# Nanobody substitutions against FlgA

The target is the flagellar biosynthesis protein FlgA from Micromonospora, possibly a single domain of it.

Target sequence: MTGPAADAGQEDAPGAERDAVPPLPAGTVGVPVRLAEPAALAVLRPGLRVDLLVAPAGGRPGETSLLAGRALVLDVVGAGATDGSGAVYLALRPDQAQRVVGQPDGSRFAVVVRE

Starting nanobody, numbered sequentially along the chain: QVQLVESGGGLVQAGGSLRLSCAASGNIPKIYVVGWYRQTPGSQRELVATILIDTDSDAGNTNYVDSVKGRFTISGDNAKNTVYLQMSSLKPEDTAVYYCNLLQVDRAKFEPYLYWGQGTQVTVSS

Co-folded model of the target and the binder:
């Protein structure tokens, strides 16, 4: 048993419960994003890189645009919540954050896992 | 509650300069993003420049759209809770109503934490 494992660790401790939220990259902010399909949160975990896509409210079905490429997943909150309250927290540049929060009400967000 | 007031717009000849101000008042967050947008009649607002403000450190991460890089500079003055857009080498196509907004990212919610100013007109004559 090495390092902090003397405090809590054994073979099951180095897994998911030991993974820290990645540090926020310099020049980015953490933005919570609710996905159009909340079940997609189940495949996300901190450290993944995702493309963030949006279908703006009032747009044609199937029309999407890329808001952020290879955004770092900082955290996933409420995955599995039955009330749809879950969100993925993404590290976004300030301009990307502005474009996300500036979308019309009712816009639908999705992510595509990269890597 | 945050209120934003833009000022500094006006009429200027091509090649000229203007400095816009976005003054924030009320309960100003410690970490926030200011965006400058512009809008011409019949079009949607377009983002022009952004700055990340952290009132406890040297913030200043900035970004610009390509059409204004090298001509516009966004900056902040934390003592005055004011963000500036210095516009130089102005062109007729820069004519628009300019708006600032403030995004509170440390408590981000899409509604009540995105605040808009009323806008200031910039007109660049050829």
């Amino acid at each position: 048993m090495t390092g902090p494992a003397a405090d809590a660790g054994q073979e099951d401790a180095p897994g998911a419960e030991r993974d820290a939220v990645p540090p926020l990259p310099a020049g980015t902010v953490g933005v919570p994003v609710r996905l159009a399909e909340p079940a997609a949160l189940a495949v996300l975990r901190p450290g993944l890189r995702v493309d963030l896509l949006v279908a703006p409210a009032g747009g044609r079905p199937g029309e999407t645009s890329l808001l952020a490429g290879r955004a770092l997943v900082l955290d996933v909150v409420g995955a599995g919540a039955t009330d749809g309250s879950g969100a993925v927290y993404l590290a976004l540049r300030p301009d990307q954050a502005q474009r996300v929060v500036g979308q019309p009400d009712g816009s639908r967000f999705a992510v595509v896992v990269r890597e | 509650q945050v209120q934003l007031v833009e000022s500094g717009g006006g009429l200027v000849q091509a090649g000229g300069s203007l400095r816009l101000s976005c003054a924030a008042s009320g309960n100003i967050p410690k970490i926030y993003v200011v965006g400058w947008y512009r809008q011409t009649p019949g079009s949607q607002r377009e983002l022009v420049a952004t700055i990340l403000i952290d009132t406890d450190s040297d913030a200043g991460n900035t970004n610009y759209v390509d059409s204004v890089k090298g001509r516009f500079t966004i900056s902040g003055d934390n003592a005055k809770n004011t963000v500036y857009l210095q516009m130089s080498s102005l062109k007729p196509e820069d004519t628009a109503v300019y708006y600032c907004n403030l995004l509170q990212v440390d408590r981000a919610k899409f509604e009540p934490y995105l605040y808009w100013g009323q806008g200031t007109q910039v007109t660049v004559s050829s």

All structures and binding outcomes here are predictions, with no affinity measurements behind them.

## CDR1 and CDR3

What does V33L+E111N, in the binder's CDR1 and CDR3, do to the starting design?

Result: The candidate is predicted to bind more weakly and is dropped. Binder Val33 rests against Pro94 and Gln98 of a target helix, while Glu111 has no consistent partner. Leucine may crowd the helix, but the candidate's placement is too uncertain to tell.

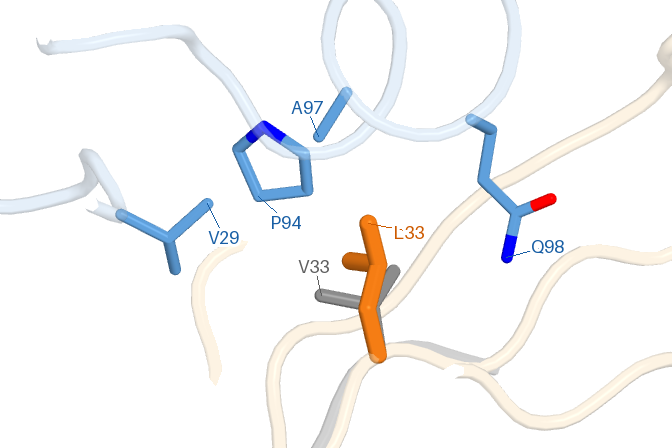
V33L near target Val29, Pro94 and Gln98 in superimposed designs, with the old side chain gray, the new one orange and target residues blue. Here and below, any dashes link polar atoms that lie close in one sampled model; the text counts only contacts that most of the models share.

How does G35D+V105M, in the same loops, compare?

Result: It is far inferior by the score, so the starting design stays. Binder Gly35 grazes target Gln98, and Val105 grazes target Val29 and Gly30. No reliable complex emerges after the change. Either an added charge beside the helix or a longer side chain beside the strand could be responsible.

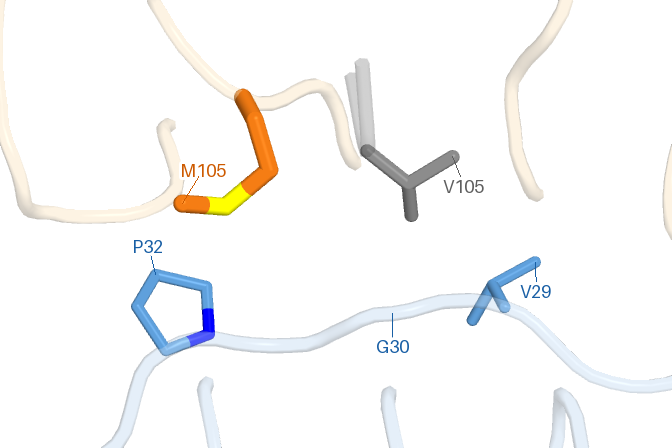
V105M near target Val29, Gly30 and Pro32, with the designs superimposed.

## The middle of CDR3

What happens with S57G+A108M, in CDR2 and CDR3?

Result: The modelled interaction gets stronger, and both substitutions are carried forward. Position 57 has no lasting contact either way, and Met108 only brushes target Tyr89. Elsewhere, binder Tyr37 gains a hydrogen bond to the backbone of target Gln98 and packs against target Gly102, while Leu47, Thr50 and Leu52 give up some packing. The benefit may be indirect, through how the nanobody sits.

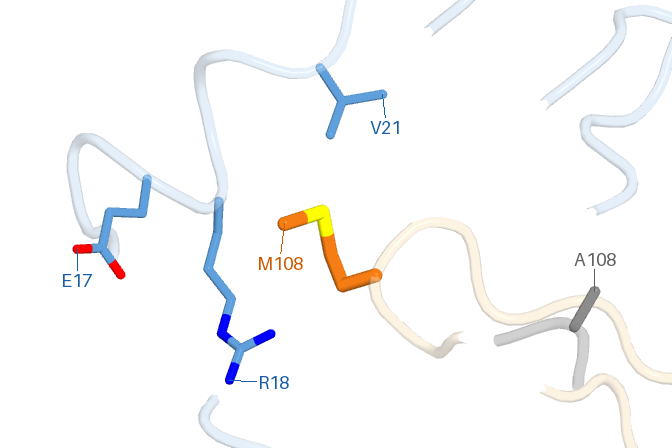
A108M near target Glu17, Arg18 and Val21, with the designs superimposed.

How does M108Y+F110Y, which puts two tyrosines into CDR3, fare?

Result: Predicted binding is about the same, and the pair is not adopted. Binder Tyr108 loses methionine's faint contact with target Tyr89. Phe110 lies against target Arg34 and Ser85 to Ala87, with a backbone hydrogen bond to target Tyr89, whereas Tyr110 lies against target Val77. The ring seems able to occupy more than one site.

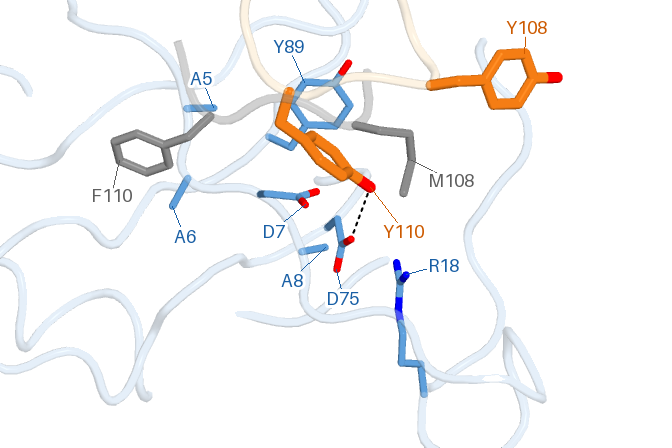
M108Y+F110Y with target Arg18, Asp75 and Tyr89, with the designs superimposed.

What follows from K30S+R107Y, which removes positive charges from CDR1 and CDR3?

Result: This candidate is predicted to bind more tightly and becomes the best design so far. Binder Arg107 only skims target Tyr89, but Tyr107 settles among target Val21, Gly30, Leu74 and Tyr89, a largely nonpolar patch suited to a ring. The nanobody shifts, and its Tyr37 loses the contacts it recently gained. Position 30 makes no steady contact, so tyrosine is the likelier contributor, though it is not tested alone.

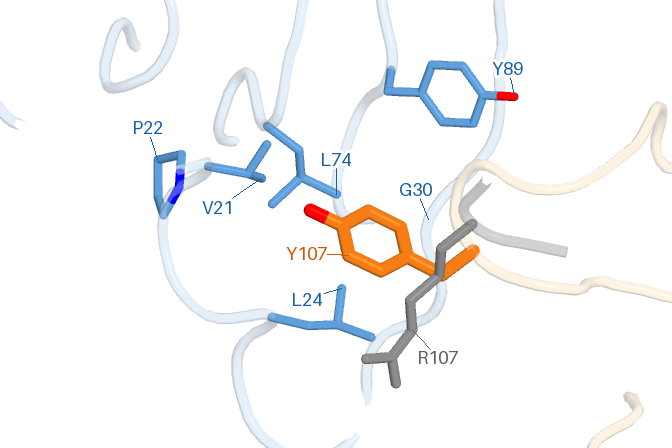
R107Y among target Val21, Gly30, Leu74 and Tyr89.

## Around the target helix

What is the effect of G35A+L52D, in CDR1 and CDR2?

Result: The modelled interaction gets much weaker, and the pair is discarded. Binder Leu52 packs against target Gly27, where aspartate would replace a hydrophobic contact with a charge that is costly to bury. Alanine also adds bulk at Gly35, beside target Gln98. Without a dependable model of the complex, both explanations remain open.

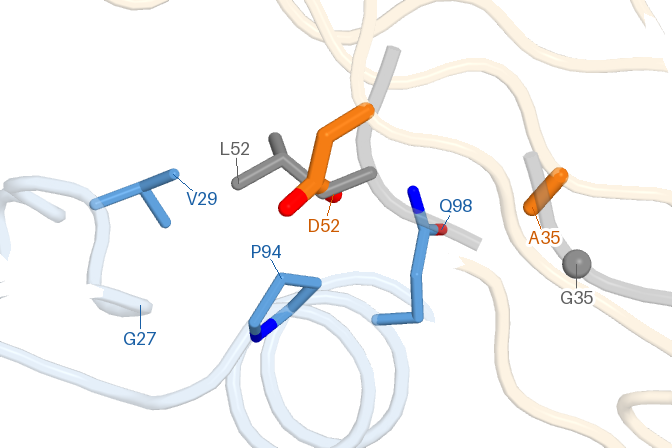
G35A+L52D near target Gly27, Val29, Pro94 and Gln98.

What does L114N, near the end of CDR3, do on its own?

Result: It is superior by the score and is kept. Like leucine, binder Asn114 packs against target Val101. Binder Val33 gains a backbone hydrogen bond to target Gln98, and Tyr37 recovers its bond to that residue's backbone and its packing on target Gly102. Leu52 and Leu103 lose some packing. The gain belongs to asparagine, perhaps because it lets the helix seat better.

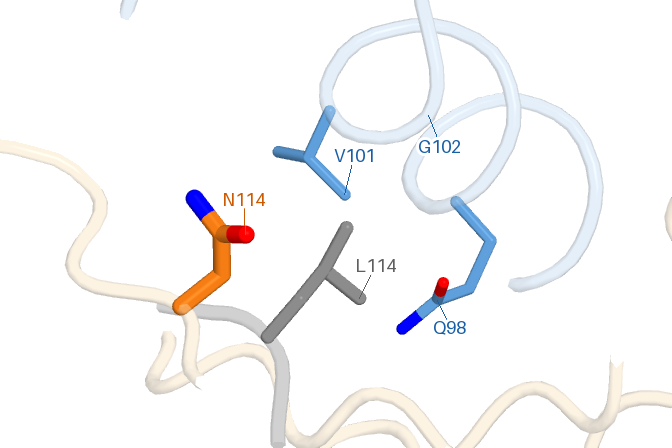
L114N beside target Gln98, Val101 and Gly102.

How does L103V+Y107F, which trims two CDR3 side chains, compare?

Result: Much weaker binding is predicted, so neither substitution stays. Binder Leu103 covers target Ala97 and Val101, which the shorter valine may not reach. Phenylalanine removes the hydroxyl of Tyr107, which in the best design so far only lightly touches target Tyr89. The candidate has no trustworthy placement to separate these effects.

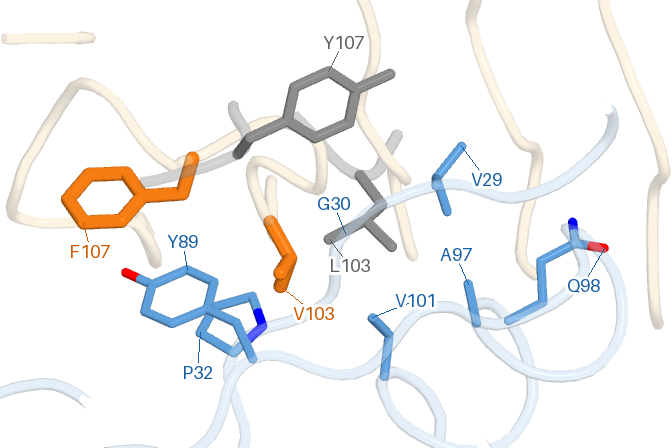
L103V+Y107F near target Tyr89, Ala97 and Val101.

## CDR3 and its neighbouring loops

What happens when CDR3 receives V105Y+M108E?

Result: The candidate is far inferior by the score and is set aside. Binder Tyr105 keeps valine's contact with target Val29 and also reaches target Leu24. Glu108 loses the light contact with target Tyr89, and binder Leu47 comes away from target Arg99. These modest changes do not explain so large a drop.

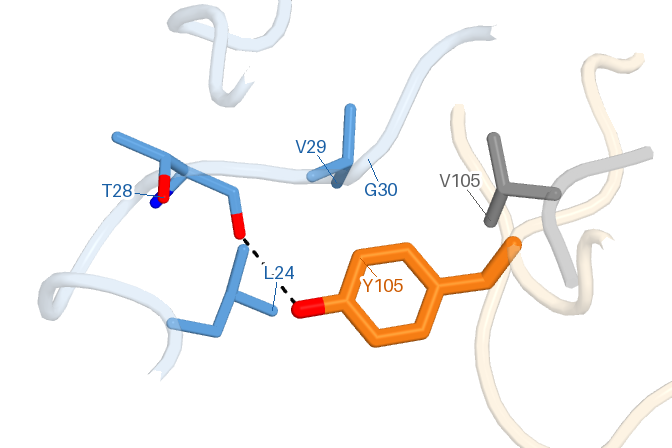
V105Y beside target Leu24, Val29 and Gly30.

What does T50N+Y107F, in CDR2 and CDR3, bring?

Result: The modelled interaction weakens sharply, leaving the best design so far unchanged. Binder Thr50 fits against target Asp95 and Gln98, and asparagine lacks its methyl group and branched shape. The new complex is unreliable. Both candidates containing Phe107 fare badly, hinting that the tyrosine hydroxyl matters, although each carries another substitution.

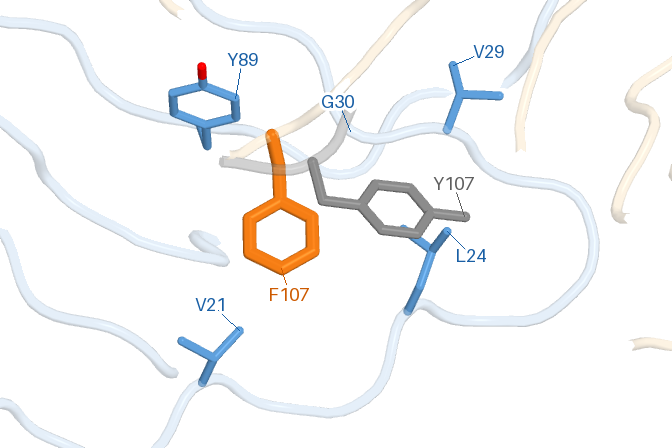
Y107F near target Val21, Gly30 and Tyr89.

How does V33Y+E111D, in CDR1 and CDR3, fare?

Result: It is predicted to bind far more weakly and is not retained. Binder Val33 sits against target Pro94 and Gln98, and Glu111 now forms a salt bridge with target Arg34. Aspartate keeps the charge but shortens its reach. Both leucine and tyrosine at 33 accompany losses and uncertain placement, suggesting limited room, but position 111 changes in both candidates too.

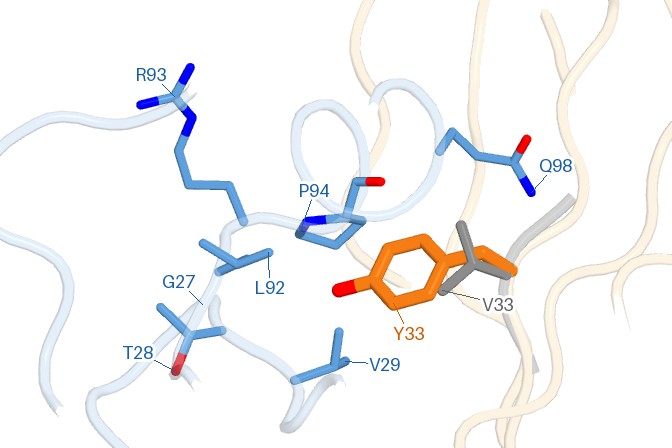
V33Y near target Val29, Pro94 and Gln98, with the designs superimposed.

What is the outcome of T50H+M108E, in CDR2 and CDR3?

Result: By the score it is far inferior, and it is dropped. No convincing complex is obtained. Histidine, like asparagine, may fit poorly where binder Thr50 meets target Asp95 and Gln98. However, Glu108 again replaces the methionine beside target Tyr89 in a much weaker candidate, so its charge is also suspect.

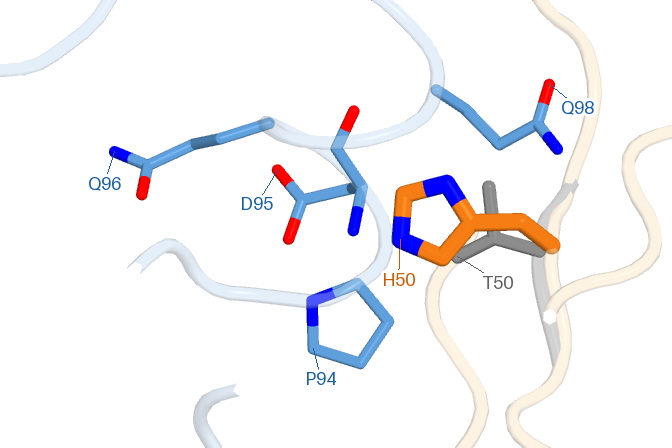
T50H near target Pro94, Asp95 and Gln98, with the designs superimposed.

## The second half of CDR3

What happens when Y107R+N114L restores two starting residues?

Result: Predicted binding becomes much weaker, so Tyr107 and Asn114 stay. Binder Arg107 and Asp106 make backbone hydrogen bonds to target Tyr89, and Leu114 still meets target Val101. But binder Asn101 loses its packing and backbone hydrogen bond with target Gln98. The new bonds apparently cannot make up for a looser hold on the helix.

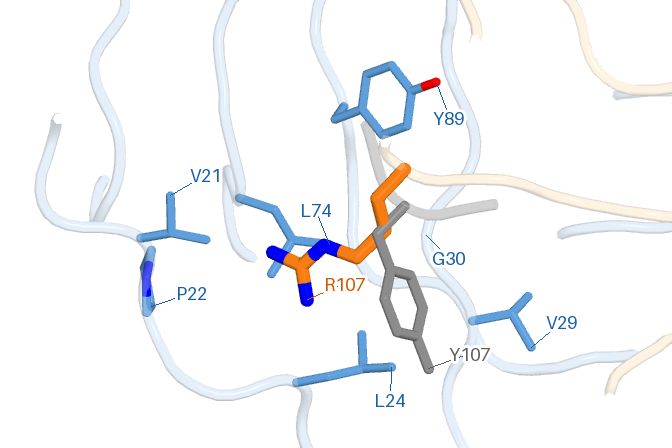
Y107R among target Val21, Leu74 and Tyr89.

How does F110Y+N114T, both in CDR3, compare?

Result: The modelled interaction gets weaker, and the pair is not kept. Binder Tyr110 retains a backbone hydrogen bond to target Tyr89, adds a hydrogen bond to target Asp75 and packs against target Val77 and Tyr89. Thr114 still touches target Val101, while binder Leu52 leaves target Val29. Since Tyr110 appeared earlier in a neutral pair, losing Asn114 is the more plausible cost.

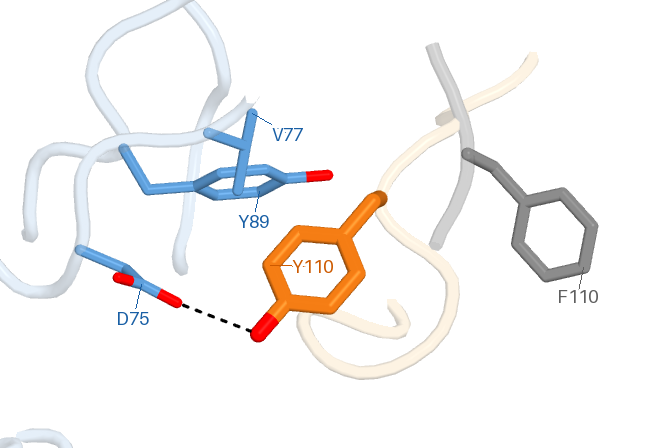
F110Y beside target Asp75, Val77 and Tyr89.

What does L52M+D106F, in CDR2 and CDR3, do?

Result: It is inferior by the score, so the best design so far stands. Binder Met52 keeps leucine's contact with target Val29 and extends to target Pro94. Phe106 loses aspartate's slight contact with target Tyr89 and finds no regular partner. An exposed hydrophobic ring could be the cost, but the contacts do not settle it.

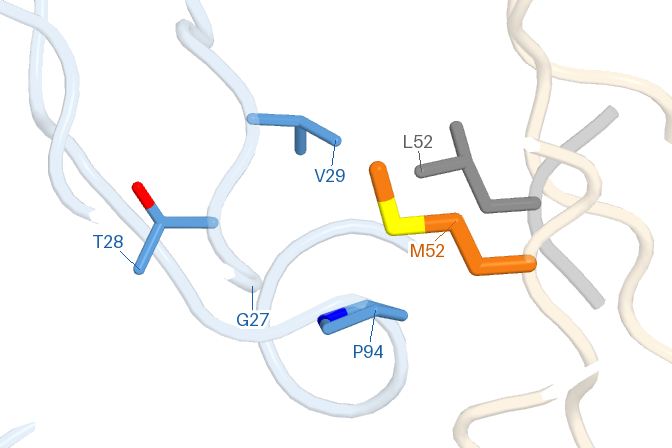
L52M beside target Val29 and Pro94.

What follows from M108A+Y113E, within CDR3?

Result: Tighter binding is predicted, and both substitutions are carried forward. Binder Ala108 brushes target Tyr89 just as methionine does, so the long side chain seems unnecessary. Position 113 has no stable contact before or after, while nearby binder Glu111 gains packing against target Arg34. The loop may be better arranged, though neither substitution can be credited alone.

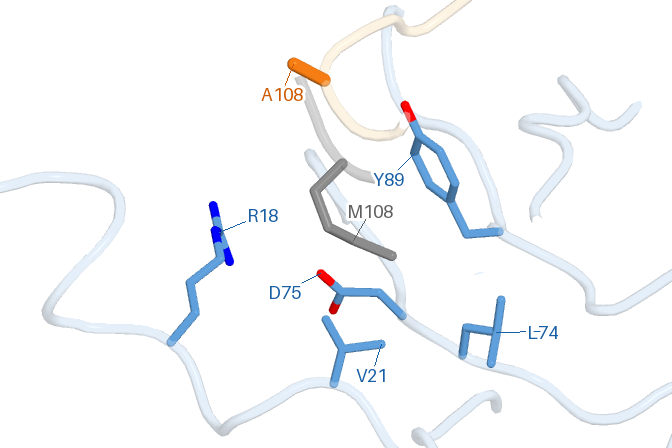
M108A near target Val21, Leu74 and Tyr89.

What is the effect of V34W+F110L, in CDR1 and CDR3?

Result: The candidate is predicted to bind much more weakly and is discarded. Binder Trp34, like valine, only grazes target Gln98, and Leu110 keeps phenylalanine's contact with target Val77. Binder Leu52 gains packing against target Pro94 as Asn61 loses it, and Asn101 loses its backbone hydrogen bond to target Gln98. Tryptophan's bulk or the missing ring at 110 may unsettle the fit.

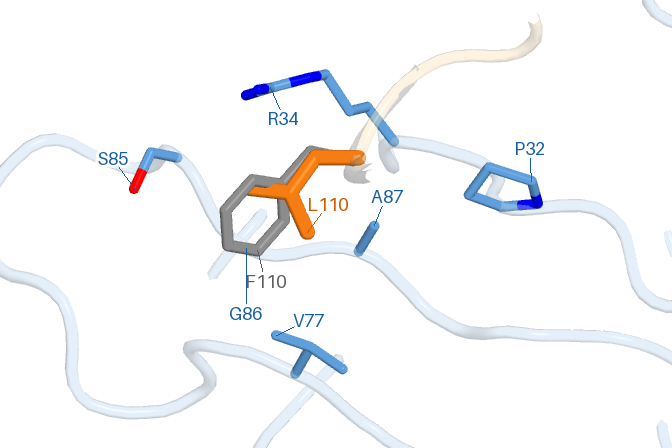
F110L near target Arg34, Val77 and Ala87.

## What FlgA wants from a binder

The best design overall carries K30S+S57G+R107Y+Y113E+L114N, with position 108 back at alanine. It is far superior to the starting design by the score, and its interface is predicted with confidence.

Final sequence: QVQLVESGGGLVQAGGSLRLSCAASGNIPSIYVVGWYRQTPGSQRELVATILIDTDGDAGNTNYVDSVKGRFTISGDNAKNTVYLQMSSLKPEDTAVYYCNLLQVDYAKFEPENYWGQGTQVTVSS

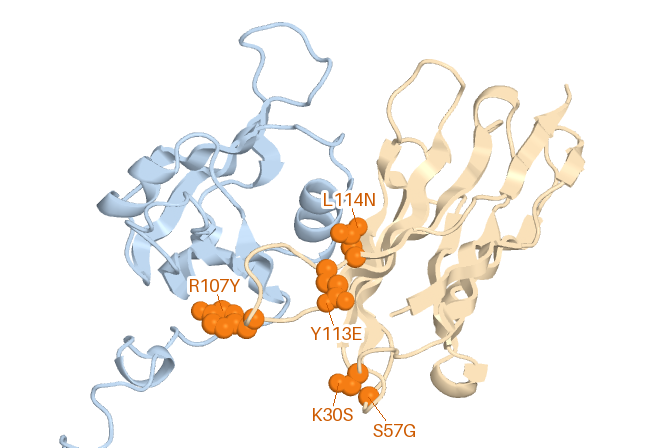
The whole final complex, with the target pale blue, the binder pale orange and side chains that differ from the start as orange spheres.

The predictions favor a close hold on the target helix from Pro94 to Gly102. Binder Val33, Tyr37 and Asn101 hydrogen-bond with target Gln98, while Leu47, Thr50 and Leu103 pack along the helix. Compact residues appear to suit binder positions 33, 35 and 50. Asparagine at 114, beside target Val101, has the clearest support, as the only substitution tested alone.

On the target's strands, the models favor aliphatic binder residues at 52 and 105 against target Val29, and an aromatic ring at 110 against target Val77. Binder Tyr107 ends up packing against target Val21 and Tyr89 and hydrogen-bonding to target Asp75, which fits a role for its hydroxyl. Binder Glu111 supplies a salt bridge to target Arg34.

The predictions disfavor extra bulk at binder positions 33 to 35, replacing Thr50, shortening Leu103, and acidic residues at 52 or 108, though all these warnings come from paired substitutions. New contacts elsewhere are not expected to pay off if they loosen the hold on target Gln98.